The target was a bacterial cytoplasmic protein.

Target sequence: MEKKILFYGMTKEKMCFNHILLNALDLSEAGFEVKIIFEGGSVTLVENFEKENTGPYKKVKEKGLIAGICFACSKALGVLEANEKSGLPLLNDMMGHAGIKKYAEEGYEIISM

Starting minibinder: SRRLQRDFRRDYREAMRVIDENFRGSADYAFLRAYAQIMRQGFRRDPDDRGLAAIFRTWLEAVQAEARRR

Here is the predicted structure of the unmutated complex.
């Protein structure tokens, strides 16, 4: 049975993204393979999460659950340089954006929020 | 705004048309359609999200450019 979840995080609202982070931790503790992608407007949250480096973000990053940040979204929203400093991968496999194909082929269930 | 919503709907229709006309034989076909649908869902949750609309427009331009290369 497959226990693989990709959170394709799109919300620009920090409070809502914290719910993604909390669910990722909860599922990881339950034995799921969990990955998180920062896509869409959520790419603007990364700088603040990195600066604060607390709470669920810190735990998620320490556990290696963050697959990366969308390259094209970061460029389009003017946060590319900041996101390069995060040390997280900048993903561009789908015409400059972070694609889901790899994860679908590996059996991940895709949850976009 | 009503204008942002109209522009997004137009862009979405164009994206789906270009994908269906130019990428049907591609291994990426289903995933290109899925991305467009995900972006539409995201925009519907916040129809005043200028950033998301701009991201989608930029992606559509990349899709159109790739279609012309084929």

Nothing here was measured; both the structures and the effects on binding are computed predictions.

## A27S+A34I

Incorporating A27S+A34I was predicted to boost affinity greatly, and this variant became the current lead. In a binder loop, Ala27 had made no steady contact, whereas Ser27 hydrogen-bonded to target Lys101. In helix 2, Ile34 only grazed target Ile100, as alanine had. Binder Asp49 also gained a salt bridge to target Lys12. Neither replacement could be credited separately.

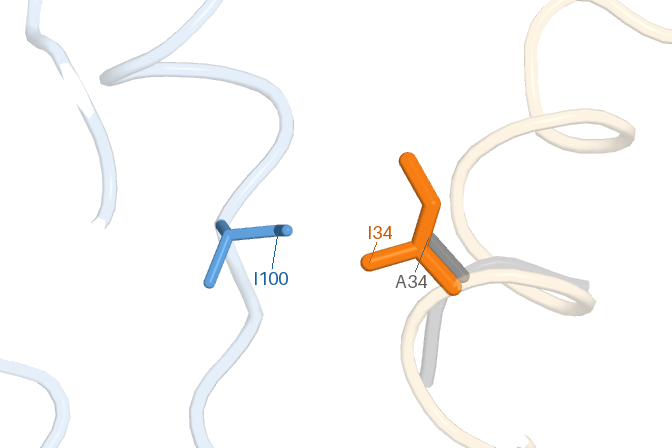
A34I beside target Ile100, with the old side chain gray, the new one orange and the target blue. The close-ups each come from a single predicted structure, whose polar contacts are dashed; only those that persist from model to model count as bonds in the text.

## I55T

I55T severely impaired predicted binding. In helix 3, threonine met the same target residues as isoleucine: Gly40, Cys73 and Leu77. A smaller, polar side chain probably suited this largely nonpolar patch poorly. Elsewhere, binder Ile38 lost target Ser112, and the Asp49 salt bridge broke.

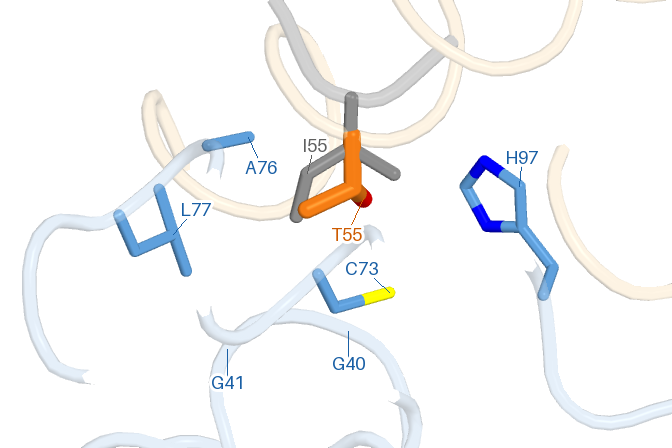
I55T with target Gly40, Cys73 and Leu77.

## F31E+I38E

Variant F31E+I38E, modelled against the target, lost affinity. In helix 2, Phe31 had rested against target Ile100, Lys101 and Ala104. Glu31 hydrogen-bonded to the backbone of the first two but brought its charge near target Asp93. Glu38 hydrogen-bonded to target Ser112 while giving up Tyr8. Repulsion and the cost of burying carboxylates may have outweighed the new bonds.

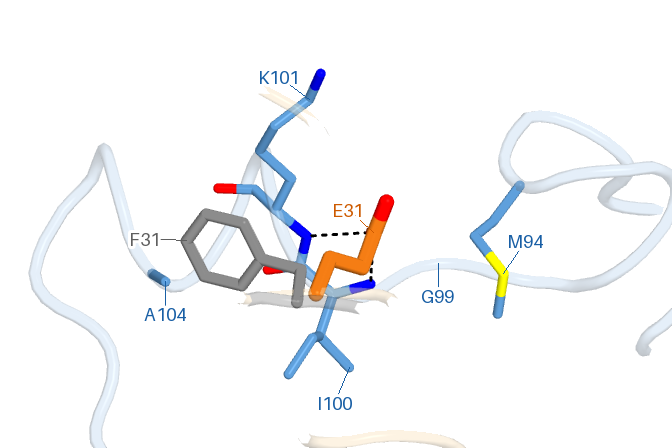
F31E with target Met94, Gly99, Ile100 and Lys101.

## G42H

The G42H variant looked like an improvement in the prediction and became the current lead. Gly42, in helix 2, had no stable partner, while histidine reached target Met10 and Met113. The gain plausibly came from covering more nonpolar surface, from steadying the helix by removing a glycine, or both.

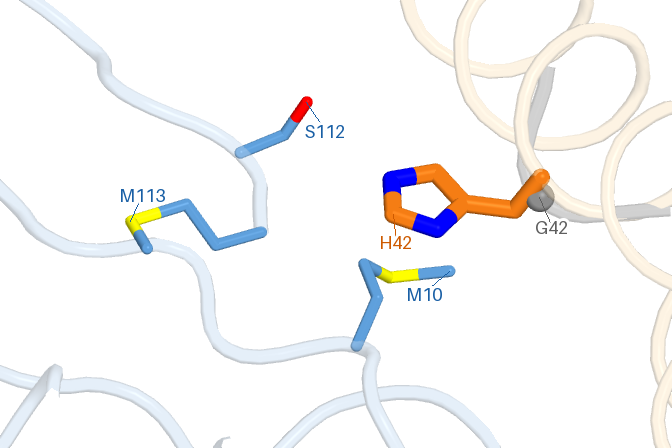
G42H with target Met10, Ser112 and Met113.

## F31Q+A54L

As for F31Q+A54L, it improved predicted affinity, and both replacements joined the current lead. Gln31 traded target Ala104 for Met94 and hydrogen-bonded to the backbone of Ile100 and Lys101, as glutamate had, but without the charge. In helix 3, Leu54 brushed target Ala76, where alanine had made no steady contact. Binder Ile34 settled against target Ile100, while binder Trp59 left Met94. The backbone bonds offered an appealing explanation, though the two replacements were not separated.

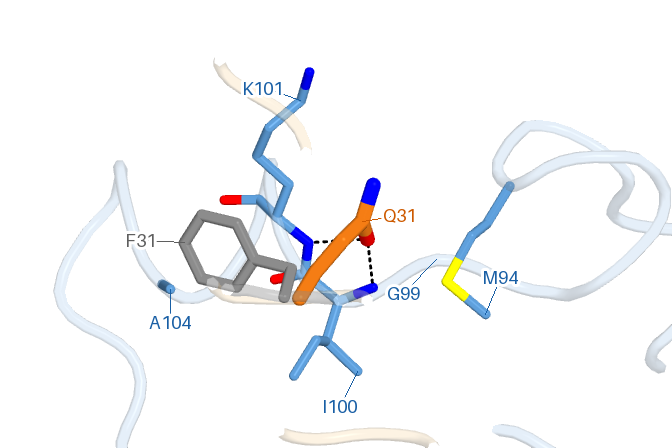
F31Q with target Met94, Ile100, Lys101 and Ala104.

## Q31N+W59F

Incorporating Q31N+W59F was predicted to reduce affinity. Asn31, one methylene shorter than glutamine, still touched target Ile100 and Lys101 but lost both backbone bonds and the Met94 contact. In helix 3, Phe59 lay against target His97 just as tryptophan had. The shorter reach at position 31 seemed the likelier cause.

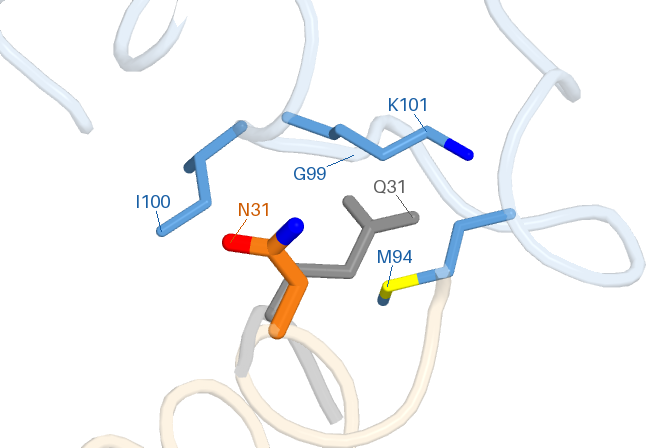
Q31N with target Met94, Ile100 and Lys101.

## Q31L+I38T

Q31L+I38T sharply impaired modelled binding. Leu31 stayed against target Ile100 and Lys101, but its side chain could not hydrogen-bond to their backbone. Thr38 kept target Met10 and lost Tyr8 and Ser112. The binder's Ser27, Leu32 and Ile34 also lost contacts, suggesting a general loosening along helix 2 and the preceding loop.

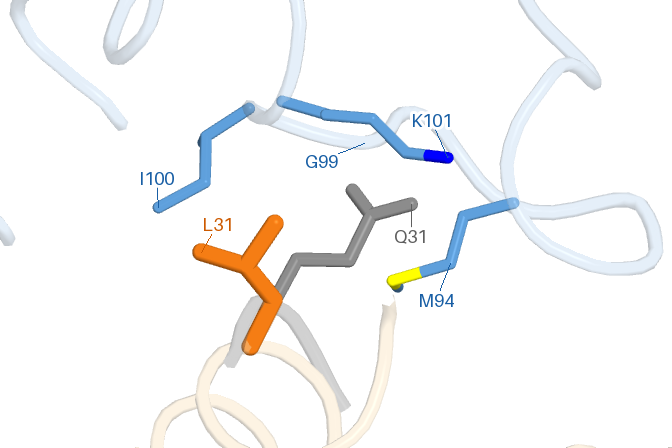
Q31L with target Met94, Ile100 and Lys101.

## I34M

Variant I34M, modelled against the target, showed essentially no change in affinity and was not kept. Methionine leaned on target Ile100 as isoleucine had, so this contact apparently did not depend on a branched side chain.

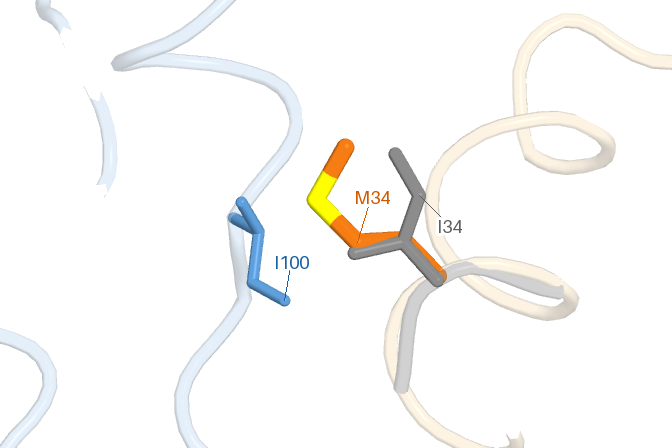
I34M with target Ile100.

## H42E

The H42E variant looked like a wash in the prediction, and histidine stayed. Glu42 held on to target Met10 but let go of Met113. That argued that neither the imidazole ring nor the Met113 contact was essential to the earlier gain over glycine.

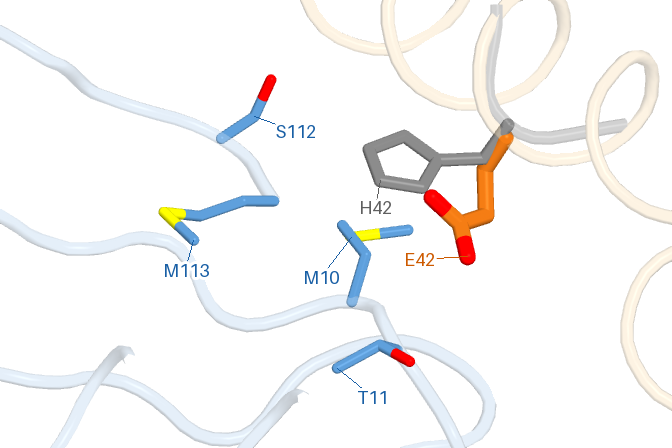
H42E with target Met10 and Met113.

## Q31W+D49M

As for Q31W+D49M, it greatly weakened predicted affinity. Trp31 covered target Ile100, Lys101 and Ala104 without glutamine's backbone bonds. In the binder loop before helix 3, Met49 made no lasting contact where aspartate had paired with target Lys12. Polar anchors thus disappeared at two sites, and new packing elsewhere, including binder Asp48 against Lys12, evidently did not compensate.

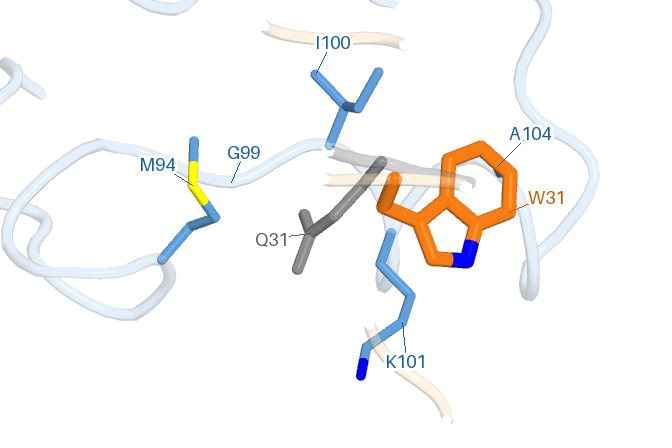
Q31W with target Ile100, Lys101 and Ala104.

## I34L+H42A

Incorporating I34L+H42A was predicted to leave affinity about the same, so the current lead stood. Leu34 took over isoleucine's contact with target Ile100, and Ala42 still touched target Met10, though not Met113. Histidine, glutamate and alanine all reached Met10, and all suit a helix better than glycine, which may explain their similar showing.

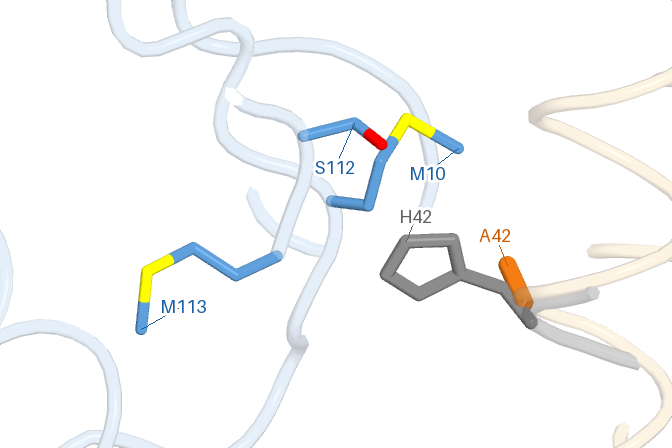
H42A with target Met10 and Met113.

## Q31F+W59N

Q31F+W59N impaired computed binding. Restoring Phe31 recovered target Ala104 but forfeited the backbone bonds, and binder Ile34 slipped off target Ile100. Asn59 still met target His97, though with much less surface to offer than tryptophan. Either replacement could have contributed.

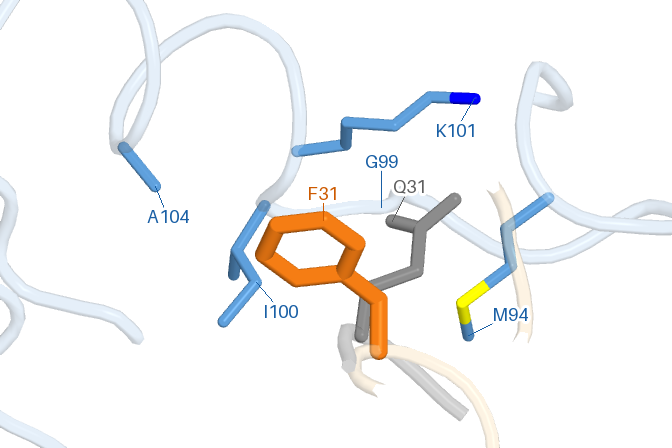
Q31F with target Ile100, Lys101 and Ala104.

## Y35D+I55F

Variant Y35D+I55F, modelled against the target, suffered a large loss in affinity. It could not be placed reliably, so only the old contacts were informative. In helix 2, Tyr35 had nestled among target Tyr8, Glu39 and Met94 and hydrogen-bonded to Glu39 and His97. Aspartate would lack that reach and might repel Glu39, while Phe55 might crowd the target patch around Gly40 and Cys73 that had accommodated isoleucine.

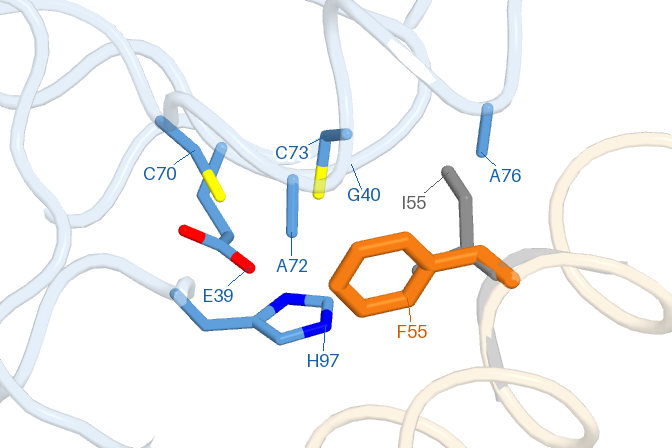
I55F laid onto the earlier design's pose, with target Glu39, Gly40, Cys73 and His97.

## L32S+E66F

The L32S+E66F variant looked like a step backward in the prediction. In helix 2, Leu32 had lain across target Met94 and Met95, whereas serine only skimmed Met95. In helix 3, Phe66 touched Met95 as glutamate had. Losing hydrophobic cover over the methionine pair was the simplest reading.

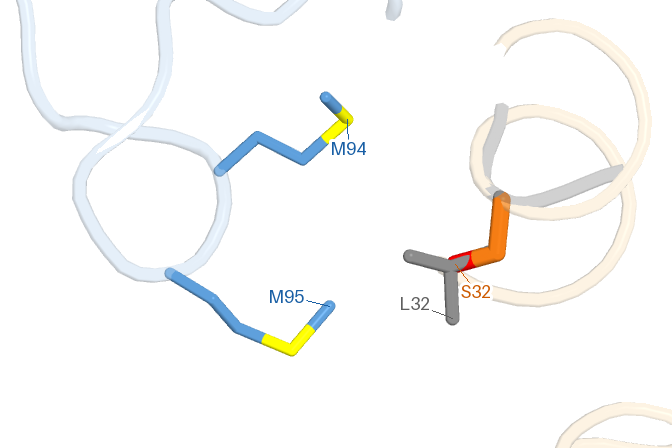
L32S with target Met94 and Met95.

## S27Y+I55Y

As for S27Y+I55Y, it drastically weakened predicted affinity, leaving no trustworthy binding geometry. Ser27 had hydrogen-bonded to target Lys101, and Ile55 had fitted against target Gly40, Cys73 and Leu77. Both variants with an aromatic ring at binder position 55 lacked a reliable pose, hinting at limited room, although each carried a second replacement.

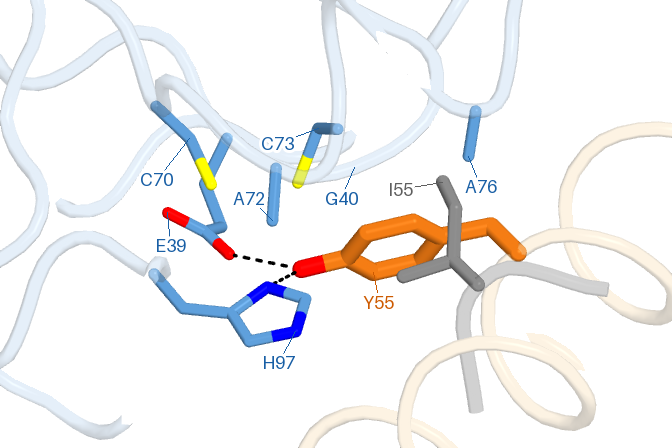
I55Y with target Glu39, Gly40, Cys73 and His97.

## D28W+V63L

Incorporating D28W+V63L was predicted to reduce affinity steeply. Asp28, early in helix 2, had formed a salt bridge with target Lys101. Tryptophan lay against that lysine and Met94 but offered no countercharge. In helix 3, Leu63 preserved valine's contact with target Met95. The missing salt bridge was the obvious suspect, though added bulk at either site could have mattered.

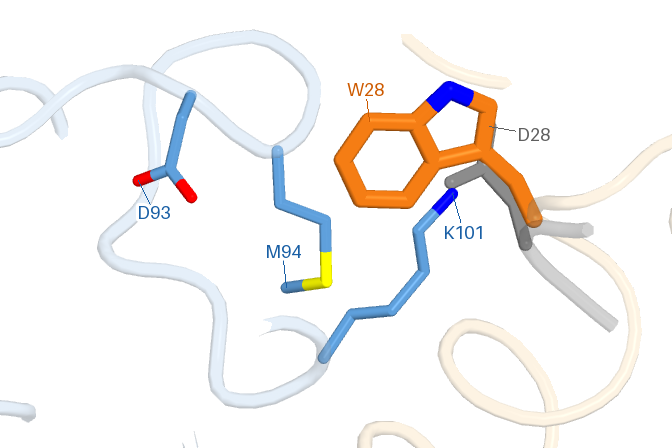
D28W with target Asp93, Met94 and Lys101.

## S27Y+I38V

S27Y+I38V badly impaired predicted binding. Tyr27 touched target Lys101 and Glu105, exchanging serine's hydrogen bond to the former for one to the latter. Val38, one carbon smaller than isoleucine, retained target Ser112 but lost Tyr8 and Met10, and binder Leu32 lost target Met94. The new bond apparently could not make up for these losses.

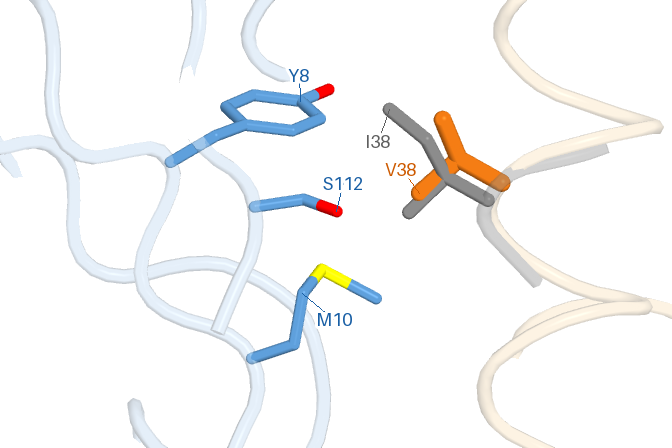
I38V with target Tyr8, Met10 and Ser112.

## I34L+W59F

Variant I34L+W59F, modelled against the target, showed about the same affinity and was not adopted. Leu34 maintained the contact with target Ile100, and Phe59 the one with target His97. A smaller ring seemed sufficient at position 59, which pointed further toward asparagine as the liability in Q31N+W59F.

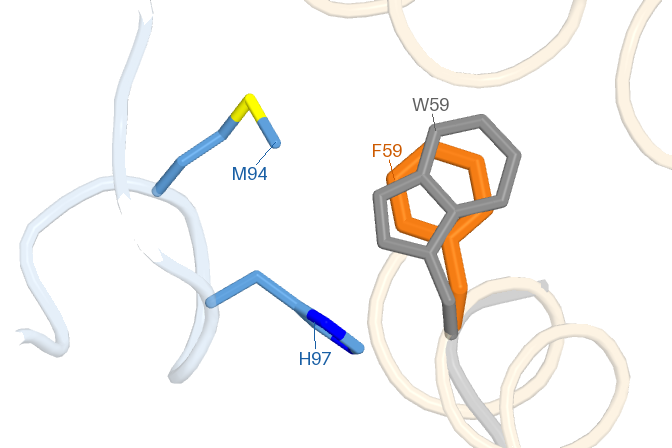
W59F with target Met94 and His97.

## Q31W+L32S

The Q31W+L32S variant looked like a long step backward in the prediction. Trp31 reached target Ala104 but lacked the backbone bonds, and Ser32 lost target Met94 and scarcely reached Met95. Binder Ile34, Tyr35 and Ile38 also lost packing against target Ile100, Glu39 and Met10, respectively, as though helix 2 sat less snugly.

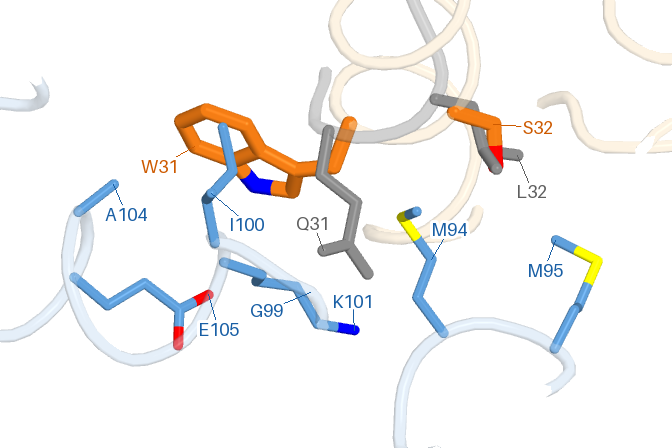
Q31W+L32S with target Met94, Met95, Ile100, Lys101 and Ala104.

## What the target wants

The best design overall carried A27S+F31Q+A34I+G42H+A54L. Its interface was modelled with confidence, and it was predicted to bind far better than the start.

Final sequence: SRRLQRDFRRDYREAMRVIDENFRGSSDYAQLRIYAQIMRQHFRRDPDDRGLALIFRTWLEAVQAEARRR

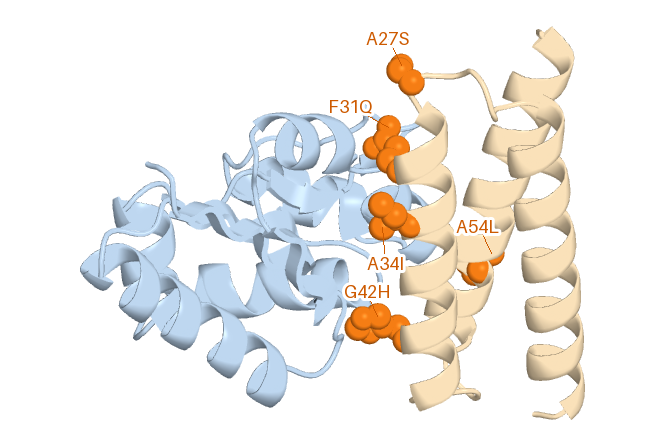
The final complex, with the target pale blue, the binder pale orange and side chains that differ from the start as orange spheres.

The predictions favored a binder whose helix 2 combined close packing with well-placed polar groups. Glutamine seemed best at position 31, being neutral and long enough to bond to the backbone of target Ile100 and Lys101. Tyr35 bridged target Glu39 and His97. Aliphatic side chains of leucine or isoleucine size were favored at 32, over target Met94 and Met95, and at 38, against target Tyr8 and Met10. In helix 3, Ile55 against target Gly40, Cys73 and Leu77 was the clearest single preference. Around this core, binder Ser27 and Asp28 engaged target Lys101, and binder Asp46 and Asp49 engaged target Lys12.

There was more latitude at binder position 34, which accepted isoleucine, leucine or methionine, at 42, which accepted histidine, glutamate or alanine, and at 59, where phenylalanine could stand in for tryptophan. The predictions directly disfavored glycine at 42 and threonine at 55. With the lesser certainty of paired replacements, they also argued against aromatics at 27 or 55, smaller or more polar residues at 32, 35 and 38, giving up glutamine at 31, and removing the aspartates at 28 or 49 that paired with the target's lysines.